User: The target is a thioredoxin family protein from Gammaproteobacteria.

Target sequence: MLKIESAQALSDARNGASLILFGGEQCGVCHALKPKLQDMLSTEFPLVSGYYIDCHGRAAGTCAQERVFSLPVVQIWLEGKLFAEFSRVFSLGQVQAAIAHPYRLLFE

Starting antibody Fv, numbered sequentially along each chain (H: heavy, L: light): VH: QVQLQESGPGLVKPSETLSLTCTVSGYSIRRKDLWGWIRQPPGKGLEWIGSIFASRFTSYNPSLKTRVTISVDTSKNQFSLKLSSVTAADTAVYYCARLVLPRPRRRPPGDDAIDIWGQGTMVTVSS VL: QSALTQPPSASGSPGQSVTISCTGTSSDVIGYNYVSWYQQHPGKAPKLMIYEDSKRPSGVPDRFSGSKSGNTASLTVSGLQAEDEADYYCSSFWNHLRVVFGGGTKLTVL

Co-folded model of the target and the binder:
């Protein structure tokens, strides 16, 4: 996953097809989730770009501007639009299921 | 055998829109196929302009994206390029191409490559 | 300015080997993404010679080989022949959807 450190980088990441993980250094669930999301994207959805934003680091202000106040948050962006959002408690399977159909329509 | 053929005006006036069509023969455009435009100014290197899936999902070179539109017409087995507000810097040979991307759960041969190129068409921007 | 740097020229005599390098301007471009190589004779369209760092399409002679180490990809042409005189371009797909080319290398067969 590519690291987002600014509001401009976040805006750029939302163009095209992307998964954005809002996490933090002090979020153990976020650390466990990140590698699972990377593996899912590389094996099942290679055309979806994965991004990570550390809301406990340099990008804390950016996360606040986006009103991300609890972690983790996963956003799915397609064609410049927020397609799906998951916050705090969700499964990898729910994220996978949300991507699978639109991915098929766009790329398969 | 798959062939790509560029067509369109070879001369375009400054500030006008460059418009090219690529006709695909020997192969029917499918939703998962990726089709692109690449250009080469005389004596210079290759520059990717942008690409389109038959689903109409597009990806453009950031340096050109405000001026570029790529479209696909599966019923005519064609895709096209429009480049607006042209200048002399847009004088180049324009190639259409087929790009190959990775598929889920399995890497096919030819991943992340441009496997088929058109012959190219020269477009000159001049008064 | 390209994200991929190639030497502008290379040369060798018939029967020799020549290696053309392609180096990413950031450490992640080449190491993370597949590299492909294209041959272009004057007035002709480019032709795919190497994909996935080291694989050859059908019809490309095995004297063309590709490799990658760290942030540098290499095309090696062994047993040079006069017909190998051409321009050679490396390319990489950034996040599979954005295509970047090297500046090209003019290979001269002496």
């Amino acid at each position: 996953m590519l690291k987002i450190e600014s509001a401009q980088a976040l805006s750029d990441a939302r163009n095209g097809a992307s998964l954005i993980l809002f996490g933090g250094e002090q979020c153990g669930v976020c650390h466990a989730l990140k590698p699972k999301l990377q593996d899912m994207l590389s094996t099942e959805f290679p055309l979806v770009s994965g991004y990570y934003i550390d809301c406990h680091g340099r990008a804390a202000g950016t996360c606040a501007q986006e009103r991300v106040f609890s972690l983790p948050v996963v956003q799915i962006w397609l064609e410049g639009k927020l397609f799906a959002e998951f916050s705090r408690v969700f499964s990898l399977g729910q994220v996978q299921a949300a991507i699978a159909h639109p991915y098929r329509l766009l790329f398969e | 055998q798959v062939q790509l053929q560029e067509s369109g005006p070879g001369l375009v006036k400054p500030s006008e829109t460059l418009s090219l069509t690529c006709t695909v023969s020997g192969y029917s455009i499918r939703r998962k196929d990726l089709w692109g435009w690449i250009r080469q100014p005389p004596g210079k290197g290759l520059e990717w302009i942008g690409s389109i899936f038959a689903s109409r999902f597009t990806s453009y070179n950031p340096s050109l994206k405000t001026r570029v539109t790529i479209s696909v017409d599966t019923s005519k087995n064609q895709f096209s390029l429009k480049l607006s507000s042209v200048t002399a810097a847009d004088t180049a040979v324009y190639y259409c191409a087929r790009l190959v991307l990775p598929r889920p759960r399995r890497r096919p041969p030819g991943d992340d490559a441009i496997d088929i190129w058109g012959q190219g068409t020269m477009v000159t921007v001049s008064s | 300015q390209s994200a991929l740097t190639q030497p502008p020229s290379a040369s060798g005599s018939p029967g020799q080997s020549v290696t053309i390098s392609c180096t990413g301007t950031s450490s992640d471009v080449i190491g993370y993404n597949y590299v492909s190589w294209y041959q272009q004779h004057p007035g002709k369209a480019p032709k795919l010679m190497i994909y996935e760092d080291s694989k050859r399409p059908s019809g490309v002679p095995d004297r063309f080989s590709g490799s990658k180490s760290g942030n540098t990809a290499s095309l090696t042409v062994s047993g040079l022949q006069a017909e190998d005189e051409a321009d050679y371009y490396c390319s990489s797909f950034w996040n599979h959807l954005r295509v970047v080319f090297g500046g090209g290398t003019k290979l001269t067969v002496l």

Expert: All structures and binding effects discussed here are computed predictions, not measurements.

User: What happens with H:Phe57 to Leu, in CDR-H2?

Expert: The predicted effect is negative. Leucine keeps the hydrophobic character but gives up the aromatic ring. Neither the starting design nor this mutant has a reliable placement on the target, so no particular contact explains the loss.

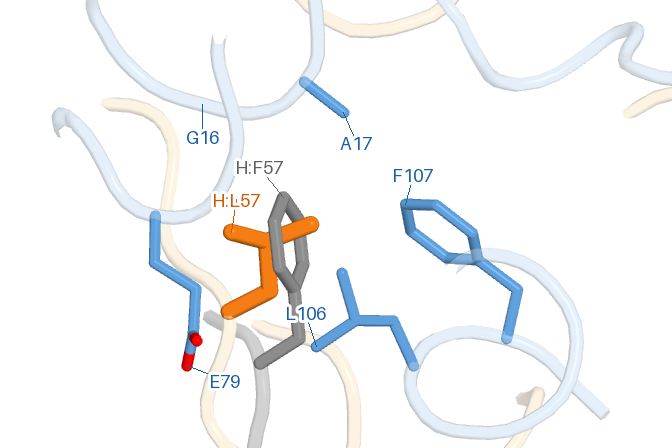
H:Phe57 to Leu beside target Gly16, Ala17, Glu79, Leu106 and Phe107, with the old side chain gray, the new one orange and target residues blue. Only one of the repeated predictions is pictured each time, with dashes for its possible hydrogen bonds; the text goes by what most predictions agree on, which may be fewer bonds.

User: And H:Leu101 to Ser, in CDR-H3?

Expert: The prediction is essentially unchanged. A small polar side chain replaces a larger nonpolar one, and the binding mode is uncertain with either. The starting design remains the current lead.

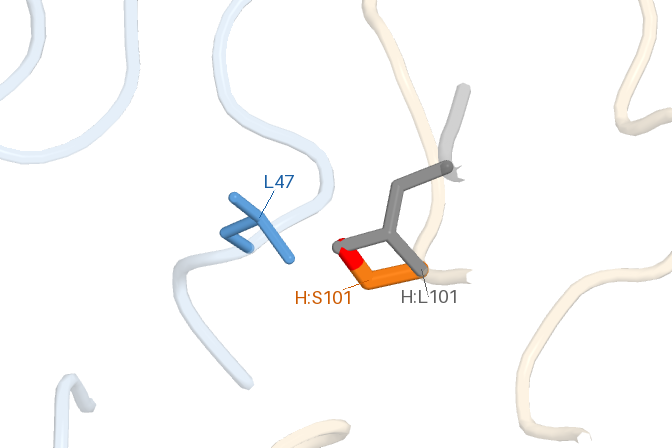
H:Leu101 to Ser, with target Leu47.

User: What about its neighbor, H:Pro102 to Met?

Expert: This mutant is a poorer predicted binder. Removing proline's ring may loosen the loop, but that is only an inference, as neither version docks convincingly.

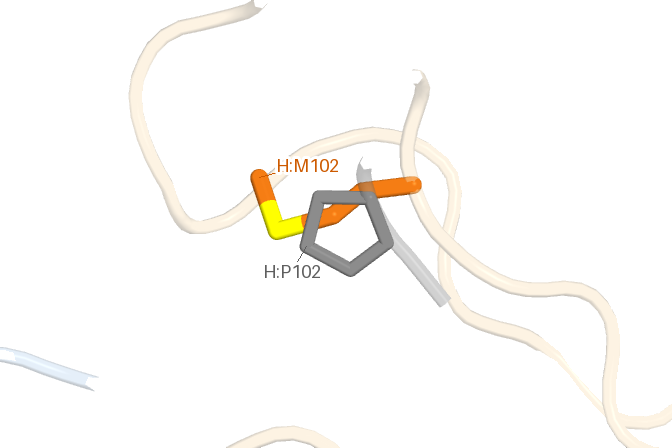
H:Pro102 to Met, with the old binder overlaid on the new pose and no target residue near enough to draw.

User: How does H:Phe53 to Tyr fare in CDR-H2?

Expert: It is predicted to be damaging. Tyrosine adds only a hydroxyl, which can be costly to bury without a partner, though the placement is too uncertain to tell whether that applies here.

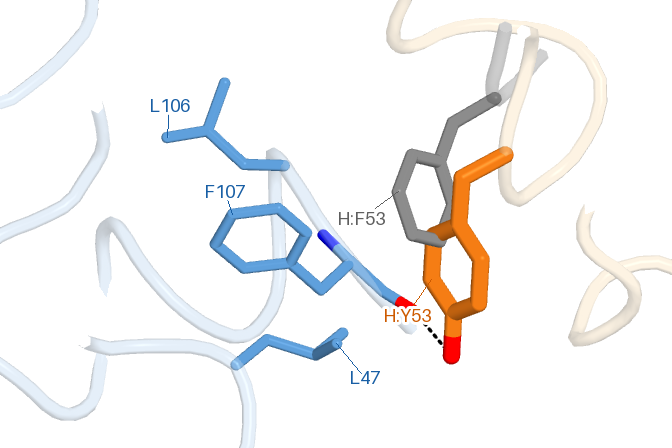
H:Phe53 to Tyr, with target Leu47, Leu106 and Phe107.

User: Suppose we change H:Phe57 to Glu.

Expert: The predicted effect is negative, as with leucine. A charged side chain replaces the ring, and there are still no dependable contacts to interpret.

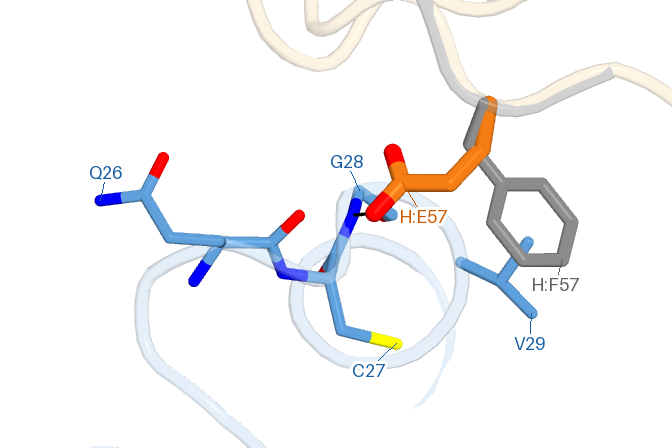
H:Phe57 to Glu near target Gln26, Cys27, Gly28 and Val29, with the old binder overlaid on the new pose.

User: What does H:Ser55 to Tyr do in the same loop?

Expert: It gives a poorer predicted binder. Tyrosine needs far more room than serine, but with both poses in doubt, crowding is just a possibility.

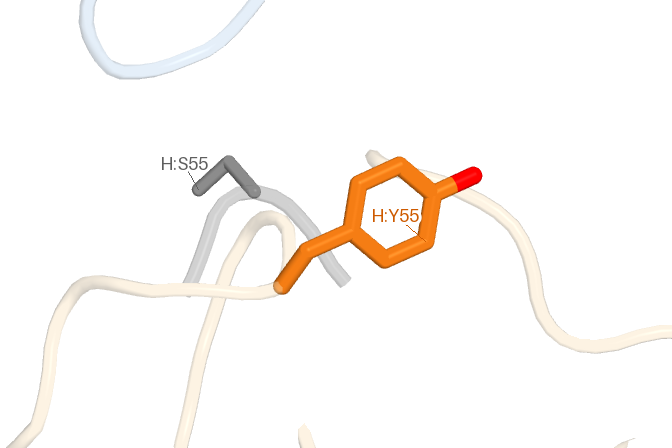
H:Ser55 to Tyr, with the old binder superposed on the new pose and no target residue within drawing range.

User: In the light chain, what about L:Leu97 to Tyr?

Expert: This CDR-L3 mutation is predicted to be tolerated, with no real gain. The larger aromatic side chain leaves the binding mode unresolved, and leucine stays.

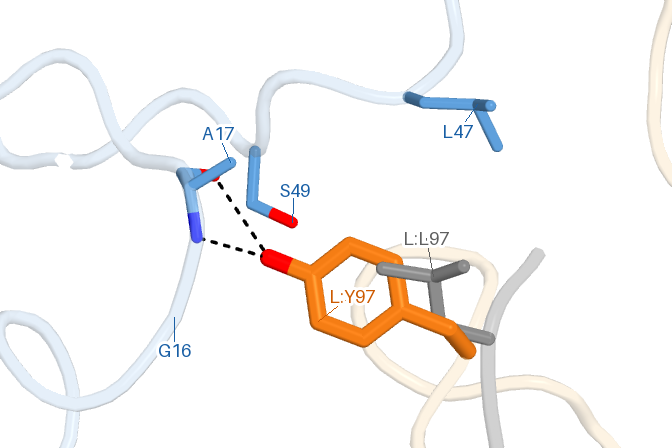
L:Leu97 to Tyr, with target Gly16, Ala17, Leu47 and Ser49.

User: And H:Phe57 to Asn?

Expert: It is predicted to destabilize the complex, again without a trustworthy pose. Aliphatic, acidic and neutral polar replacements all trail phenylalanine, which suggests that its large, flat ring matters. The starting design is still the current lead.

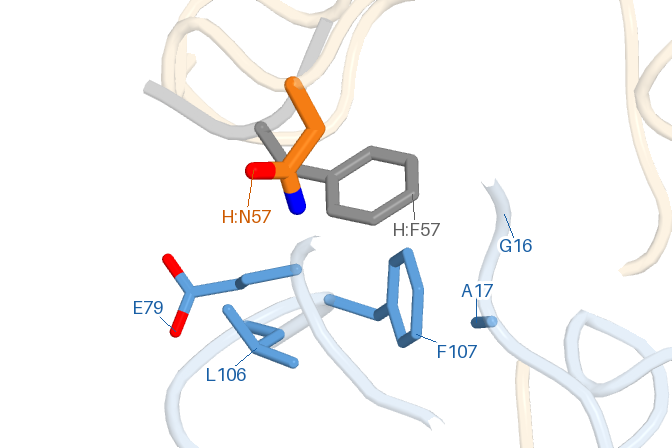
H:Phe57 to Asn, with target Gly16, Ala17, Glu79, Leu106 and Phe107.

User: What comes of H:Leu101 to Val?

Expert: The modelled interface improves greatly. With leucine the antibody has no dependable pose, whereas now it settles into one, with valine resting against target Leu47.

Serine makes no difference at this position, so shrinking the side chain is evidently not enough. Valine is compact, nonpolar and branched close to the backbone, a combination that may shape CDR-H3 while suiting the hydrophobic Leu47. This mutant becomes the current lead.

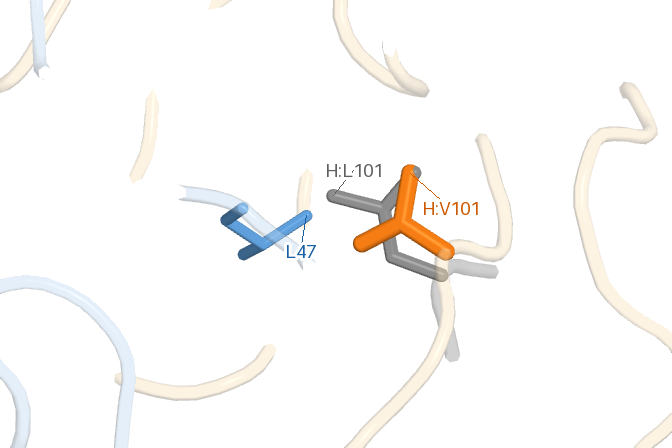
H:Leu101 to Val, with target Leu47.

User: On that background, what about L:Leu97 to Arg?

Expert: The predicted effect is negative. The binder's leucine packs against target Leu47, while arginine instead forms hydrogen bonds to that residue's backbone and to target Ser49. These probably fail to repay the lost hydrophobic packing and the cost of drawing a charged group away from water. L:Leu97 is retained.

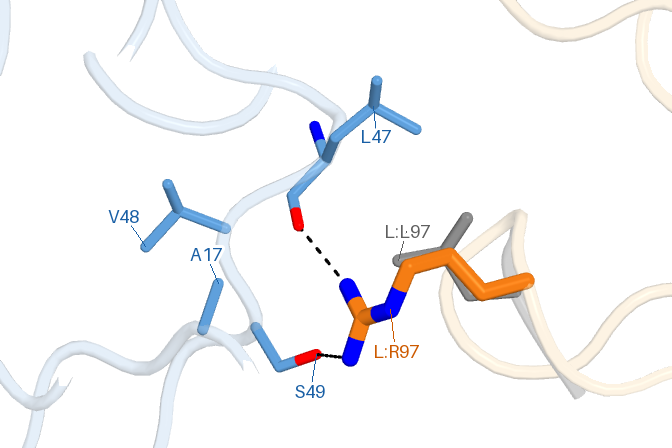
L:Leu97 to Arg, with target Ala17, Leu47, Val48 and Ser49.

User: How about L:Asn95 to Ala, also in CDR-L3?

Expert: It is predicted to be advantageous. Asparagine sits against target Ser49, whereas alanine only grazes Leu2, Ser49 and Tyr51.

Contacts also shift elsewhere. L:His96 stops packing on target Leu47 and gains a hydrogen bond to the backbone of Asp12. H:Pro102 now meets target Leu47 and H:Arg105 meets Thr43, while H:Pro104 loses its contacts with target Tyr103 and Glu108. The smaller side chain may let the loops seat more comfortably, since alanine itself touches so little. The mutation joins H:Val101 in the current lead.

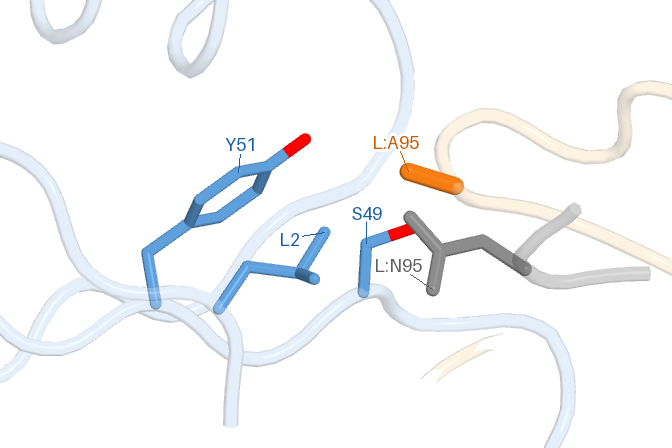
L:Asn95 to Ala, with target Leu2, Ser49 and Tyr51.

User: What is the effect of H:Pro104 to Gln, in CDR-H3?

Expert: The modelled interface deteriorates sharply. Proline lies against target Glu44 and Pro46, and with glutamine the antibody no longer has a reliable pose at all. The ring plausibly provides both a compact packing surface and a constraint on the loop's backbone, which flexible, polar glutamine cannot match. The current lead keeps proline.

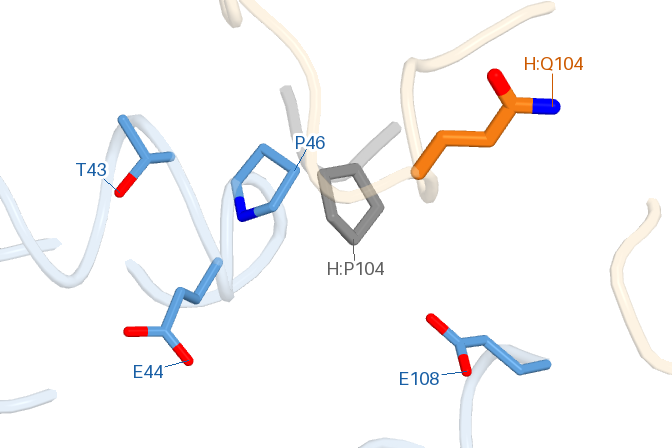
H:Pro104 to Gln, with target Thr43, Glu44, Pro46 and Glu108.

User: And L:Trp94 to Gly, in CDR-L3?

Expert: This mutant is a better predicted binder. For all its bulk, tryptophan only brushes target Leu2, and glycine makes no consistent target contact. L:Tyr32 of CDR-L1 now packs against Leu2, so removing the large ring may give it room or let CDR-L3 relax.

Some packing disappears too: H:Pro102 with target Leu47, L:His96 with Tyr51, and L:Leu97 with Phe107. The contacts therefore explain the gain only in part. Glycine is carried into the current lead.

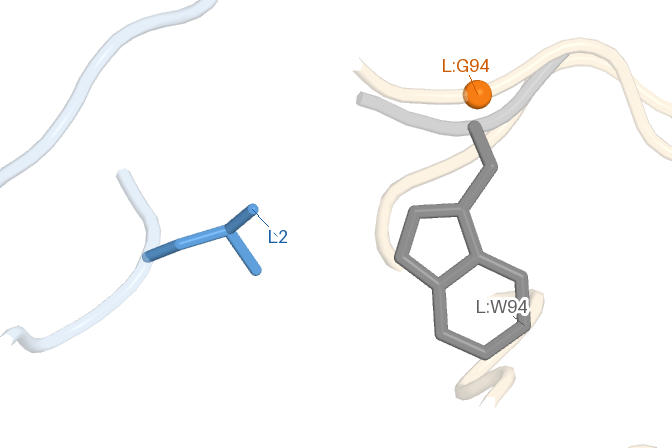
L:Trp94 to Gly, with target Leu2.

User: What about L:Leu97 to Phe?

Expert: It is predicted to destabilize the complex. Phenylalanine keeps leucine's contact with target Leu47 and also reaches Phe107. H:Pro102 regains target Leu47 and H:Arg107 meets Glu108, but in CDR-H1, H:Arg31 loses its packing against target Leu105.

The larger ring may nudge the antibody into a less favorable fit, although the contacts alone do not show why. Added packing does not guarantee a better prediction, and leucine stays.

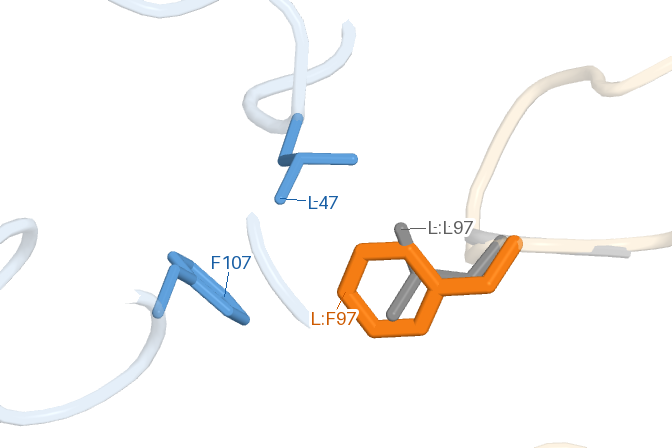
L:Leu97 to Phe, with target Leu47 and Phe107.

User: Which design comes out best overall?

Expert: The one combining H:Leu101 to Val, L:Asn95 to Ala and L:Trp94 to Gly. It is a far better predicted binder than the starting design, and its interface is modelled with confidence.

Its sequence: VH: QVQLQESGPGLVKPSETLSLTCTVSGYSIRRKDLWGWIRQPPGKGLEWIGSIFASRFTSYNPSLKTRVTISVDTSKNQFSLKLSSVTAADTAVYYCARLVVPRPRRRPPGDDAIDIWGQGTMVTVSS VL: QSALTQPPSASGSPGQSVTISCTGTSSDVIGYNYVSWYQQHPGKAPKLMIYEDSKRPSGVPDRFSGSKSGNTASLTVSGLQAEDEADYYCSSFGAHLRVVFGGGTKLTVL

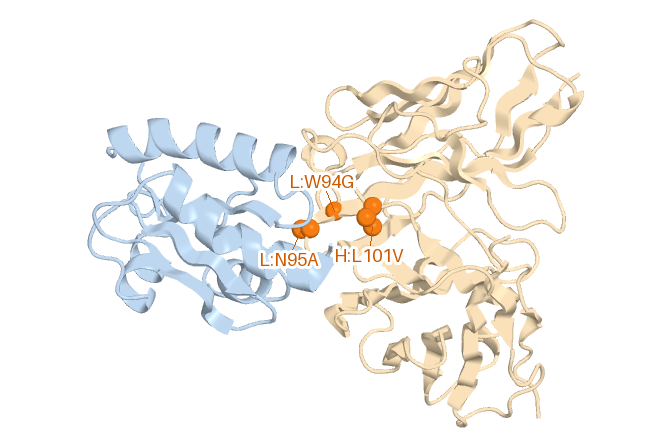
The whole final complex, with the target pale blue, the binder pale orange and the side chains that differ from the start as orange spheres.

User: So what does this target want from a binder?

Expert: The predictions favor nonpolar packing around target Pro46, Leu47, Leu106 and Phe107, with hydrogen bonds alongside.

Target Leu47 is covered by H:Phe53, L:Phe93 and L:Leu97. At L:97, a medium aliphatic side chain does better than arginine or phenylalanine, while tyrosine is neutral in the unsettled starting design. Target Pro46 meets H:Pro102, H:Pro104 and L:Tyr34. Both prolines look worth keeping, especially H:Pro104, which also contacts Glu44.

In CDR-H2, the predictions favor phenylalanine at H:53 and H:57 and a small serine at H:55. H:Phe57 spans target Gly16, Ala17, Glu79, Leu106 and Phe107, H:Phe53 also touches Phe107, and H:Ser55 hydrogen-bonds to the Leu106 backbone. These preferences, like that for H:Pro102, come from mutants without reliable poses, so their structural basis is less certain.

H:Arg31, H:Arg103 and H:Arg105 hydrogen-bond to the target backbone at Leu105, Phe107 and Thr43, respectively, and L:His96 bonds with target Asn15, Ser49 and Tyr51. No mutant tests these four positions.

The predicted gains all come from smaller side chains: valine at H:101, glycine at L:94 and alanine at L:95. None is a prominent contact in the final model, so they probably help their neighbors fit. The predictions favor keeping these positions compact, and avoiding serine in place of H:Val101, extra bulk or charge at L:97, and the loss of the CDR-H3 prolines or CDR-H2 phenylalanines.